How does a nanobody grip a surface that is rich in acidic side chains yet interspersed with leucines, tyrosines and a proline? Charged groups need polar partners when they lose their water, while the nonpolar groups beside them call for a close fit. The target posing this problem is a putative DUF4284 family protein from Corynebacterium, possibly a single domain of it. All structures and outcomes here are computed, and none has been checked by experiment.

Target sequence: MSAHTEPVSIWVGDFASEAELEGYLAIDYSEIHDDDDFLASAFTQDFEIEYYDEDCREAYRAEIGGLSWQELVEPLSYAEYFADQIPDTIDEKTCVIAVYNLAFDGHITHKNGVVFVGCYEYHR

Starting nanobody: QVQLVESGGGLVQVGGSLRLSCVVSGSVKSINTMGWYRQAPGKRREMVADITKIGFIRYAGSVKGRFTISRDNAKKTSYLQMNNVKPEDTGVYYCRLFSFGAYWGQGTQVTVSS

Predicted starting complex, target first:
Amino acid sequence: MSAHTEPVSIWVGDFASEAELEGYLAIDYSEIHDDDDFLASAFTQDFEIEYYDEDCREAYRAEIGGLSWQELVEPLSYAEYFADQIPDTIDEKTCVIAVYNLAFDGHITHKNGVVFVGCYEYHR
Amino acid sequence: QVQLVESGGGLVQVGGSLRLSCVVSGSVKSINTMGWYRQAPGKRREMVADITKIGFIRYAGSVKGRFTISRDNAKKTSYLQMNNVKPEDTGVYYCRLFSFGAYWGQGTQVTVSS
Repeated sequence: MSAHTEPVSIWVGDFASEAELEGYLAIDYSEIHDDDDFLASAFTQDFEIEYYDEDCREAYRAEIGGLSWQELVEPLSYAEYFADQIPDTIDEKTCVIAVYNLAFDGHITHKNGVVFVGCYEYHR
Repeated sequence: QVQLVESGGGLVQVGGSLRLSCVVSGSVKSINTMGWYRQAPGKRREMVADITKIGFIRYAGSVKGRFTISRDNAKKTSYLQMNNVKPEDTGVYYCRLFSFGAYWGQGTQVTVSS
């Protein structure tokens, strides 16, 4: 088995509730798409994402603020690969969105209070 | 709204096996990570194993090679197969669920006797 690195793209933000975070990420697959349309969620419209595998997305809202990045991302898969690479300059947030196997290029970094943090590598 | 129901705890002899189950019910559309934590008397709750919805698995070093976590996404269930149990495995085992928040079960007692 060859060594294989995969991308993970990280966003952070604040949402008033788990339901609001879930609603932000909910994809409406019933809409008619051509290949150039962005996925039909607020998240994918905000960041102009044409496709990602929803089964490779993790998202989490902490009940409290003031967490370090290590503490916030601790529940996420492979967090040991990226938790210490997140810049200290990003303001405190309570929510994290991780999309595995997506190398987001960062053409939009901020939208509606949600911040693209970076694209990192992890090993399976 | 979201409920975690653990089962399978009890008494087990050193070197024996036990299988824990955690069934998630309620209005949860997507389940990210399912995990098992344990707490021995007078100690902090510690991670034992977790499994993400994309199938990535972590184990605490103390249980690696002896315990196996798995999940059945259709049944919204995680399993912890505990083999070759040791006295230090005694404690209350808690199911943990990450959806868009973090949820805990009530816990199930595992007691390893000689």

Numbering runs sequentially along each chain and follows no antibody scheme. Every substitution is made in the nanobody, the binder, and each step is compared with the template, the best design so far.

## Step 1: position 54

What does Ile54→Pro do in CDR2, where the isoleucine rests against the target's Cys56 and Tyr100?

Result: The variant ranks lower, and the template stays. The calculation cannot place it reliably on the target, so no contacts explain the drop. Proline restricts the backbone, which may be awkward in this particular version of the loop.

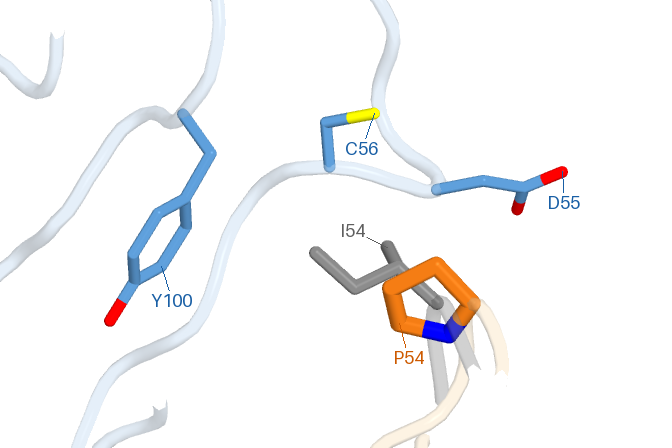
Ile54→Pro overlaid on the template's pose near target Asp55, Cys56 and Tyr100, with the old side chain gray, the new one orange and target residues blue. In every panel, a dashed line is a polar contact in that particular model; some don't hold up in repeat predictions, and the text doesn't count them.

## Step 2: position 102

The binder's Ala102, in CDR3, only grazes the target's Glu18 and Tyr60. How does Ala102→Leu fare?

Result: The modelled interface improves, and Leu102 enters the template. It lies against target Pro75, probably covering nonpolar surface that alanine cannot reach. The binder's Arg96 gains a hydrogen bond to the backbone of Pro75, and its Arg58 meets target Ser77 and Tyr78. Meanwhile, binder Phe56 leaves Tyr78 and binder Phe100 loses its packing against target Ala59.

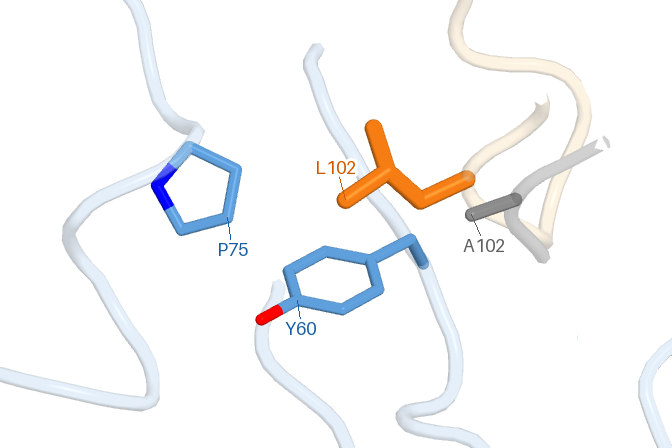
Ala102→Leu beside target Tyr60 and Pro75.

## Step 3: positions 33, 52 and 56

What follows from Thr33→Gly + Thr52→Asp + Phe56→Arg? In CDR1, Thr33 hydrogen-bonds to target Glu58. In CDR2, Thr52 brushes target Glu58 and Ser77, and Phe56 leans on target Arg124.

Result: The calculation strongly disfavors the set, which is discarded without yielding a dependable complex. Like charges may be involved, with aspartate near Glu58 and arginine near Arg124, but these effects cannot be separated from the loss of the threonine's hydrogen bond.

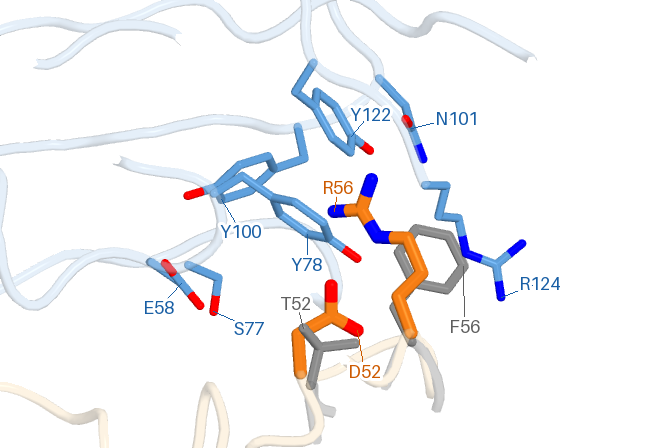
Phe56→Arg and Thr52→Asp overlaid on the template's pose, with target residues including Glu58, Ser77 and Arg124.

## Step 4: positions 50, 52 and 101

Binder Asp50 lightly touches target Ser77, Thr52 skims Glu58 and Ser77, and Gly101 skims Glu18, Tyr60 and Arg61. What is the effect of Asp50→Pro + Thr52→Asn + Gly101→Asp?

Result: This variant ranks far lower and has no reliable docked position, so the template is unchanged. Proline could distort the strand leading into CDR2, or aspartate could crowd CDR3 and repel Glu18. Neither idea is tested alone.

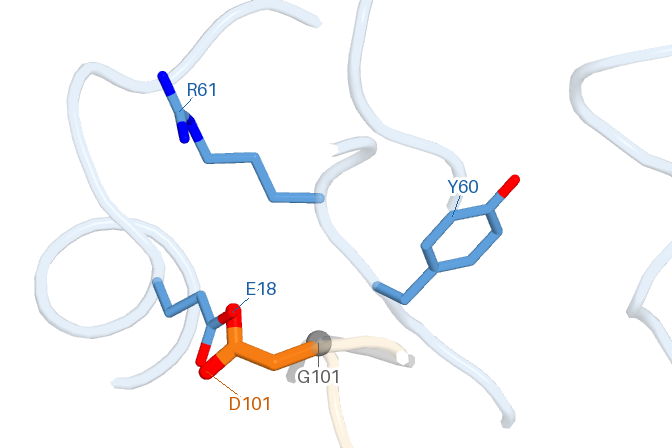
Gly101→Asp overlaid on the template's pose near target Glu18, Tyr60 and Arg61.

## Step 5: positions 32, 102 and 103

How does the interface respond to Asn32→Leu + Leu102→Phe + Tyr103→Asn? Asn32 hydrogen-bonds to the backbone of target Arg57, Leu102 covers Pro75, and Tyr103 hydrogen-bonds to target Glu18.

Result: The modelled interface deteriorates sharply, leaving the binding geometry uncertain, and the set is dropped. Leucine cannot make the asparagine's side-chain hydrogen bond, and asparagine lacks the tyrosine's reach. Either loss, or the bulk of phenylalanine, might contribute.

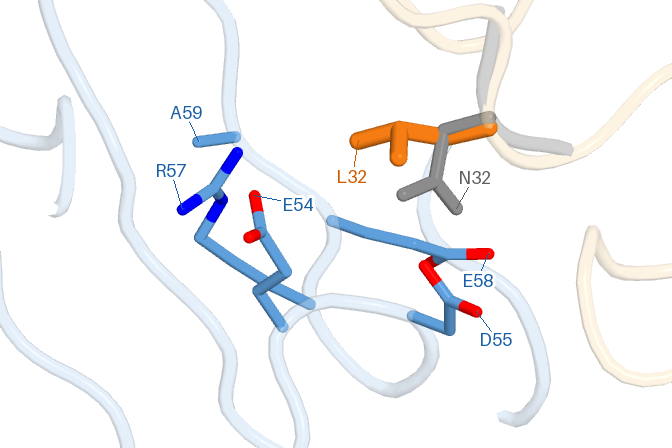
Asn32→Leu overlaid on the template's pose near target Arg57, Glu58 and Ala59.

## Step 6: positions 29, 52 and 102

Binder Lys29 has only slight contact with target Glu22, as Thr52 does with Glu58 and Ser77, while Leu102 sits on Pro75. Where does Lys29→Asn + Thr52→Gln + Leu102→Trp rank?

Result: It falls far below the template, which is retained, and no trustworthy pose emerges. Both variants with an aromatic ring at 102 fare badly, suggesting limited room near Pro75, although each carries other substitutions too.

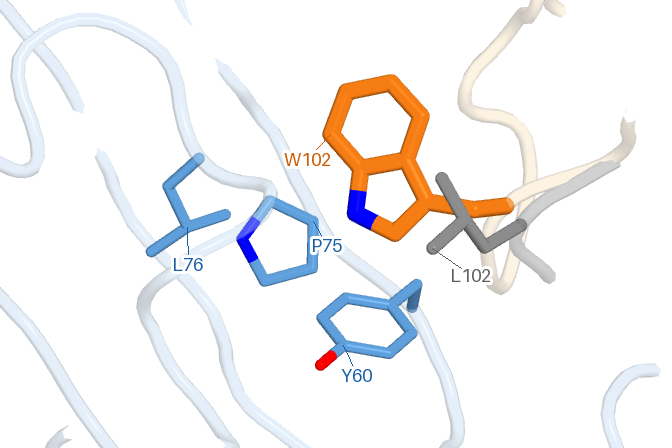
Leu102→Trp overlaid on the template's pose near target Tyr60, Pro75 and Leu76.

## Step 7: positions 53, 96 and 100

What happens with Lys53→Arg + Arg96→Thr + Phe100→Ile? Lys53 forms a salt bridge with target Asp55, and Arg96 bonds to the Pro75 backbone. Phe100 nestles among target Leu21, Glu22, Leu25 and Arg57, while its backbone hydrogen-bonds to that of Arg61.

Result: The combination is expected to reduce affinity greatly and is not kept. The model finds no convincing arrangement for it. Threonine is probably too short to replace the arginine, and isoleucine may fill the ring's space poorly, but the blame cannot be apportioned.

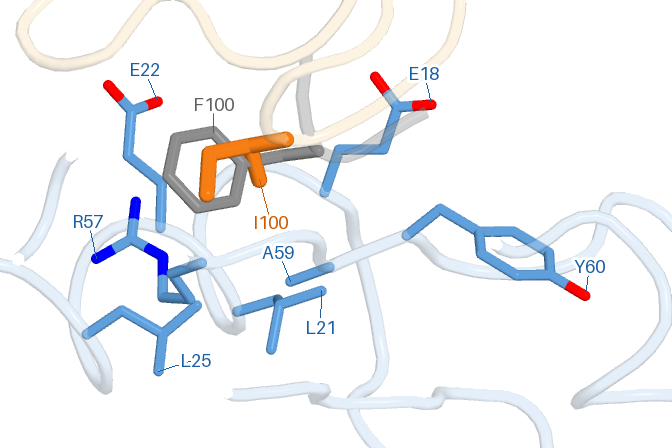
Phe100→Ile with target residues including Leu21, Glu22, Leu25 and Arg57.

## Step 8: position 32

The binder's Asn32 hydrogen-bonds to the backbone of target Arg57. What difference does the extra methylene of Asn32→Gln make?

Result: The substitution is favored by the calculation and carried forward. Gln32 lies along target Glu58 and hydrogen-bonds to the backbone of Ala59, contacts that Asn32 had in the starting design. Binder Phe100 also gains a backbone hydrogen bond with Ala59. The longer amide seems better placed to engage this target strand in the current template.

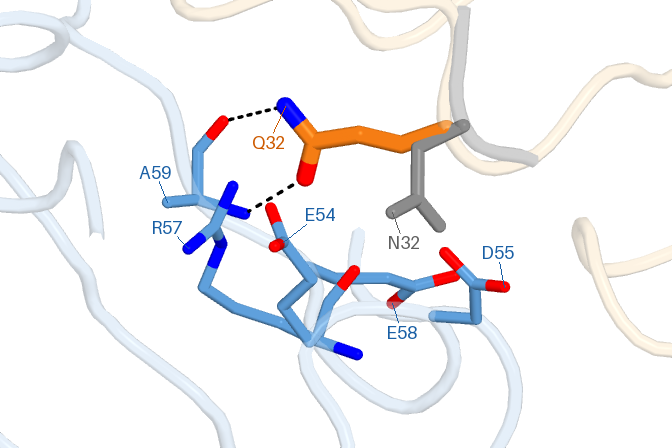
Asn32→Gln beside target Arg57, Glu58 and Ala59.

## Step 9: position 102

What comes of Leu102→Pro, given that the leucine lies against target Pro75?

Result: Predicted affinity drops steeply, so leucine stays. The variant cannot be docked with confidence. Proline has less reach, lacks a backbone NH and constrains the chain, so it may both uncover Pro75 and reshape CDR3.

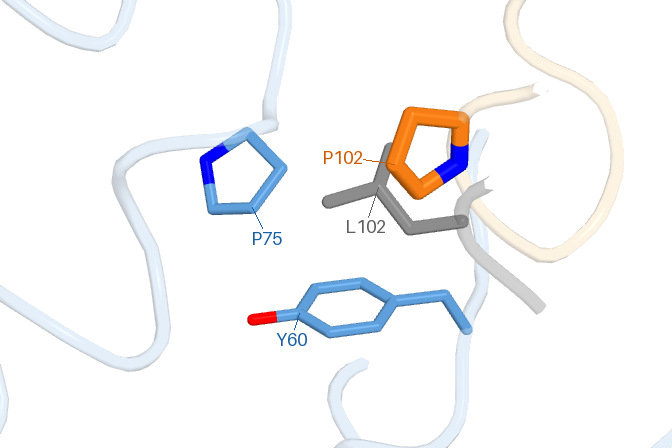
Leu102→Pro beside target Tyr60 and Pro75.

## Step 10: position 96

Binder Arg96 donates a hydrogen bond to the backbone of target Pro75. How does Arg96→His compare?

Result: Histidine ranks lower and is set aside. It makes no lasting contact with the target, presumably because it is too short to reach the carbonyl. Binder Leu102 picks up target Tyr60, but binder Phe98 loses Glu58.

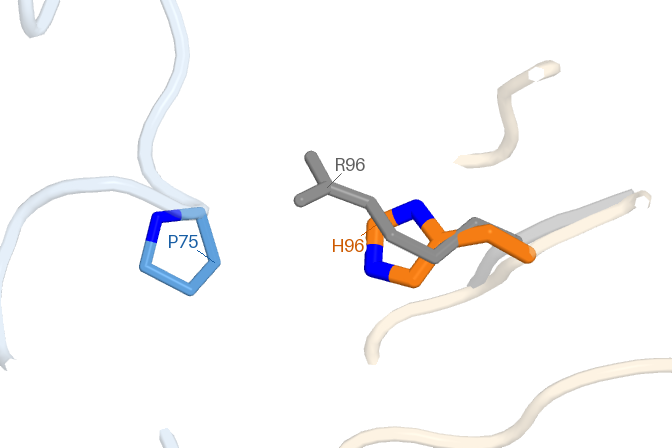
Arg96→His with target Pro75.

## Step 11: position 98

What does Phe98→Leu change in CDR3, where the ring contacts target Glu58, Tyr60, Pro75 and Leu76?

Result: The change is expected to enhance affinity, and it joins the template. Leu98 keeps those partners except Leu76. Binder Leu102 now reaches Tyr60, while binder Thr33 stops packing against Glu58. The smaller side chain may let the neighboring leucines settle more comfortably around Tyr60 and Pro75.

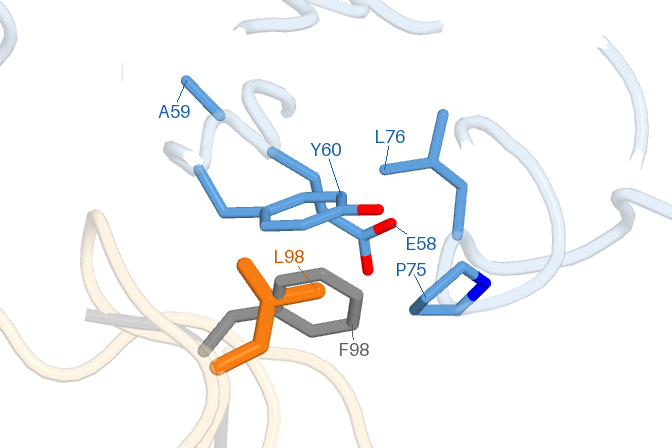
Phe98→Leu among target Glu58, Ala59, Tyr60, Pro75 and Leu76.

## Step 12: position 100

Binder Phe100 touches target Leu21, Glu22, Leu25, Arg57 and Ala59, and its backbone pairs with Ala59 and Arg61. What is the outcome of Phe100→Asn?

Result: The modelled interface deteriorates, and phenylalanine remains. Asn100 preserves the backbone hydrogen bonds but rests only against Glu22. The likely cost is the nonpolar burial that the ring supplies against the target's helical leucines.

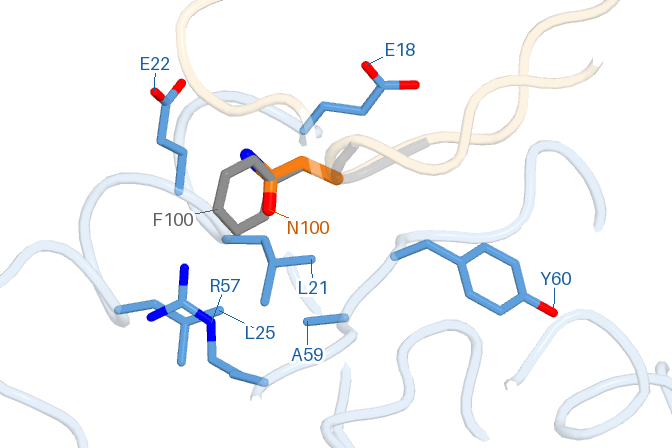
Phe100→Asn with target residues including Leu21, Glu22, Leu25 and Ala59.

## Step 13: positions 30, 52 and 54

How does Ser30→Asp + Thr52→Asn + Ile54→Pro fare? Ser30 has no regular target partner, Thr52 grazes Glu58 and Ser77, and Ile54 now rests on Asp55 and Cys56.

Result: The variant ranks higher and becomes the template. Asp30 forms a salt bridge with target Arg57, while Asn52 and Pro54 keep their predecessors' contacts. Binder Tyr37, in the framework, gains a hydrogen bond to target Glu74, and binder Arg58 gains one to the Leu76 backbone. Leu98 loses Glu58.

The salt bridge is a plausible contributor, but it is not isolated. Pro54, disfavored alone in step 1, is accommodated here, so its effect apparently depends on its surroundings.

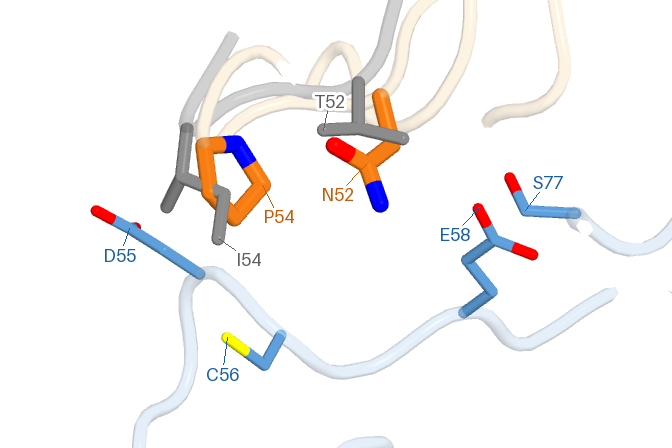
Ile54→Pro and Thr52→Asn near target Asp55, Cys56, Glu58 and Ser77.

## Step 14: positions 31, 33 and 57

Binder Ile31 makes no consistent contact, Thr33 hydrogen-bonds to target Glu58, and the backbone of Ile57 bonds to target Tyr78. What does Ile31→Met + Thr33→Ala + Ile57→Glu do?

Result: The calculation favors the set, and all three are adopted. Met31 has no steady partner, Ala33 only brushes Glu58 and Ser77, and Glu57 just skims Tyr78. Binder Pro54 leaves Cys56, and Phe100 no longer packs against Ala59. The contacts do not explain the gain.

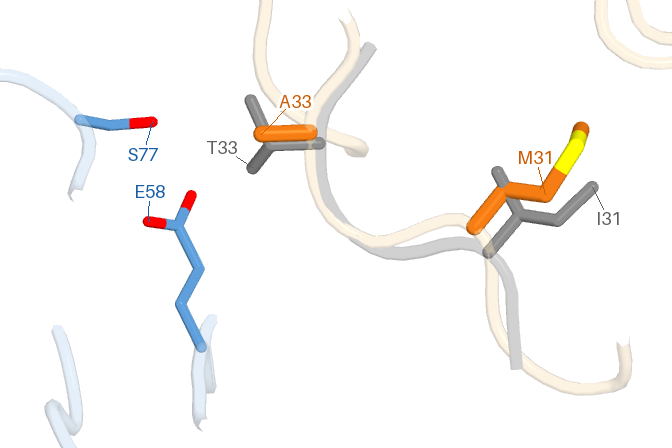
Thr33→Ala and Ile31→Met with target Glu58 and Ser77.

## Step 15: positions 29, 30 and 102

Where does Lys29→Ser + Asp30→Ser + Leu102→Ile stand? Lys29 grazes target Glu22, Asp30 is paired with Arg57, and Leu102 covers Tyr60 and Pro75.

Result: The ranking is essentially unchanged, and the template stays. Ser29 hydrogen-bonds to Glu22, Ser30 hardly reaches Arg57, and Ile102 keeps the leucine's partners. Binder Phe100 regains its packing against Ala59. These gains may offset the lost salt bridge, or the bridge may matter little.

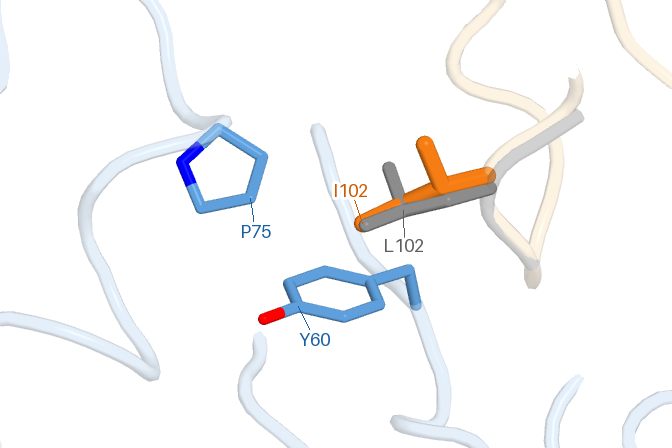
Leu102→Ile beside target Tyr60 and Pro75.

## Step 16: positions 32, 56 and 102

Binder Gln32 lies along target Glu58 and bonds to the Ala59 backbone, Phe56 leans on Arg124, and Leu102 touches Tyr60 and Pro75. What follows from Gln32→Leu + Phe56→Tyr + Leu102→Ile?

Result: The set is disfavored by the calculation and left behind. Leu32 still touches Glu58 but loses the hydrogen bond. Tyr56 adds a hydrogen bond to Arg124, Ile102 keeps the same partners, and binder Leu98 and Phe100 gain packing against Leu76 and Ala59, respectively. Since Ile102 is tolerated in step 15, the missing amide at 32 is a reasonable suspect, though Tyr56 cannot be excluded.

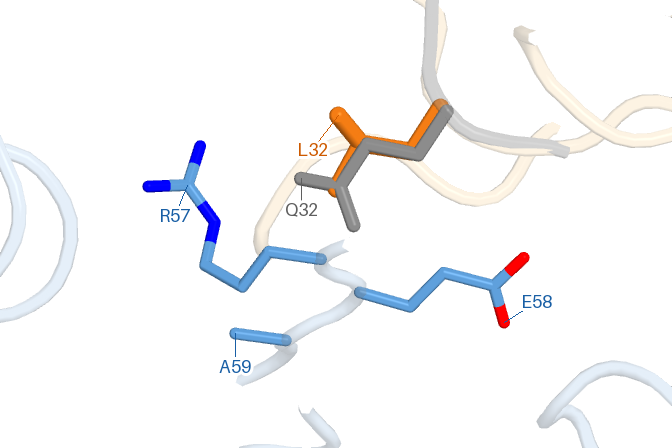
Gln32→Leu beside target Arg57, Glu58 and Ala59.

## Step 17: position 56

The ring of binder Phe56 rests against target Arg124. What is the effect of Phe56→Leu?

Result: Predicted affinity stays about level, and the template keeps phenylalanine. Leu56 contacts both Arg124 and target Tyr78, and binder Phe100 again packs against Ala59. Nonpolar bulk seems sufficient here, with no need for a ring.

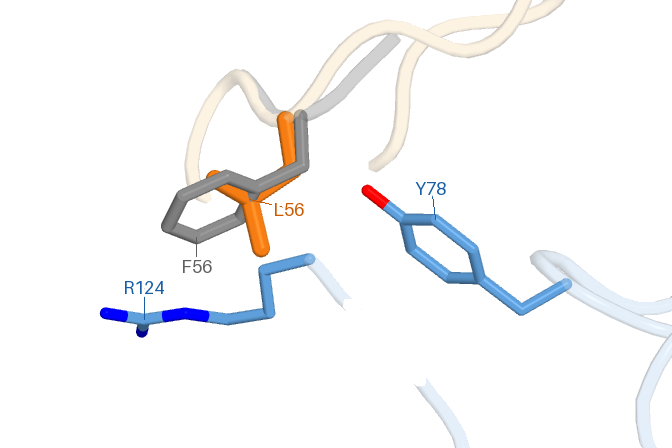
Phe56→Leu beside target Tyr78 and Arg124.

## The resulting design

The best design overall comes from step 14. It ranks far higher than the starting nanobody, and its interface is predicted with confidence. It carries Ser30→Asp + Ile31→Met + Asn32→Gln + Thr33→Ala + Thr52→Asn + Ile54→Pro + Ile57→Glu + Phe98→Leu + Ala102→Leu.

Final sequence: QVQLVESGGGLVQVGGSLRLSCVVSGSVKDMQAMGWYRQAPGKRREMVADINKPGFERYAGSVKGRFTISRDNAKKTSYLQMNNVKPEDTGVYYCRLLSFGLYWGQGTQVTVSS

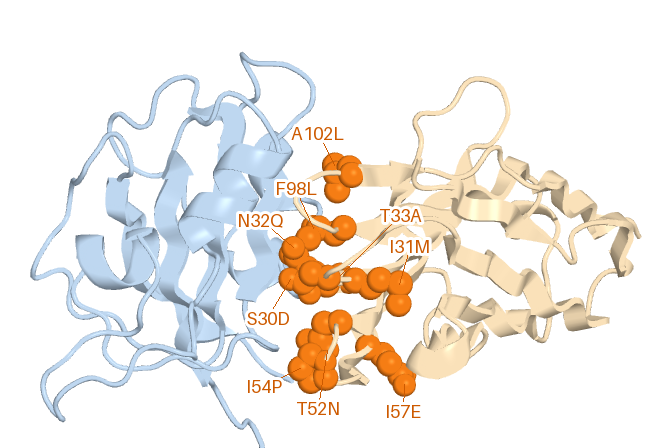
The final complex, with the target pale blue, the binder pale orange and side chains that differ from the start as orange spheres.

## What does this target want from a binder?

The predictions favor a nonpolar CDR3 core. Binder Phe100 sits against target Leu21, Glu22, Leu25 and Arg57, with its backbone paired to Ala59 and Arg61. Leucines at binder positions 98 and 102 cover target Tyr60 and Pro75, and isoleucine appears acceptable at 102.

Around this core, they favor polar side chains long enough to reach the target's backbone: Gln32 to Ala59 and Arg96 to Pro75. The model also pairs binder Lys53, Arg58 and Asp30 with target Asp55, Glu80 and Arg57, and binder Tyr37 and Tyr103 with Glu74 and Glu18, though none of these pairs is tested alone. Position 56 accepts phenylalanine or leucine against target Arg124.

The clearest substitutions to avoid are proline at 102, asparagine at 100 and histidine at 96. On weaker evidence, from combined changes only, the predictions also argue against aromatic rings at 102, leucine at 32, and charges placed beside like charges on the target.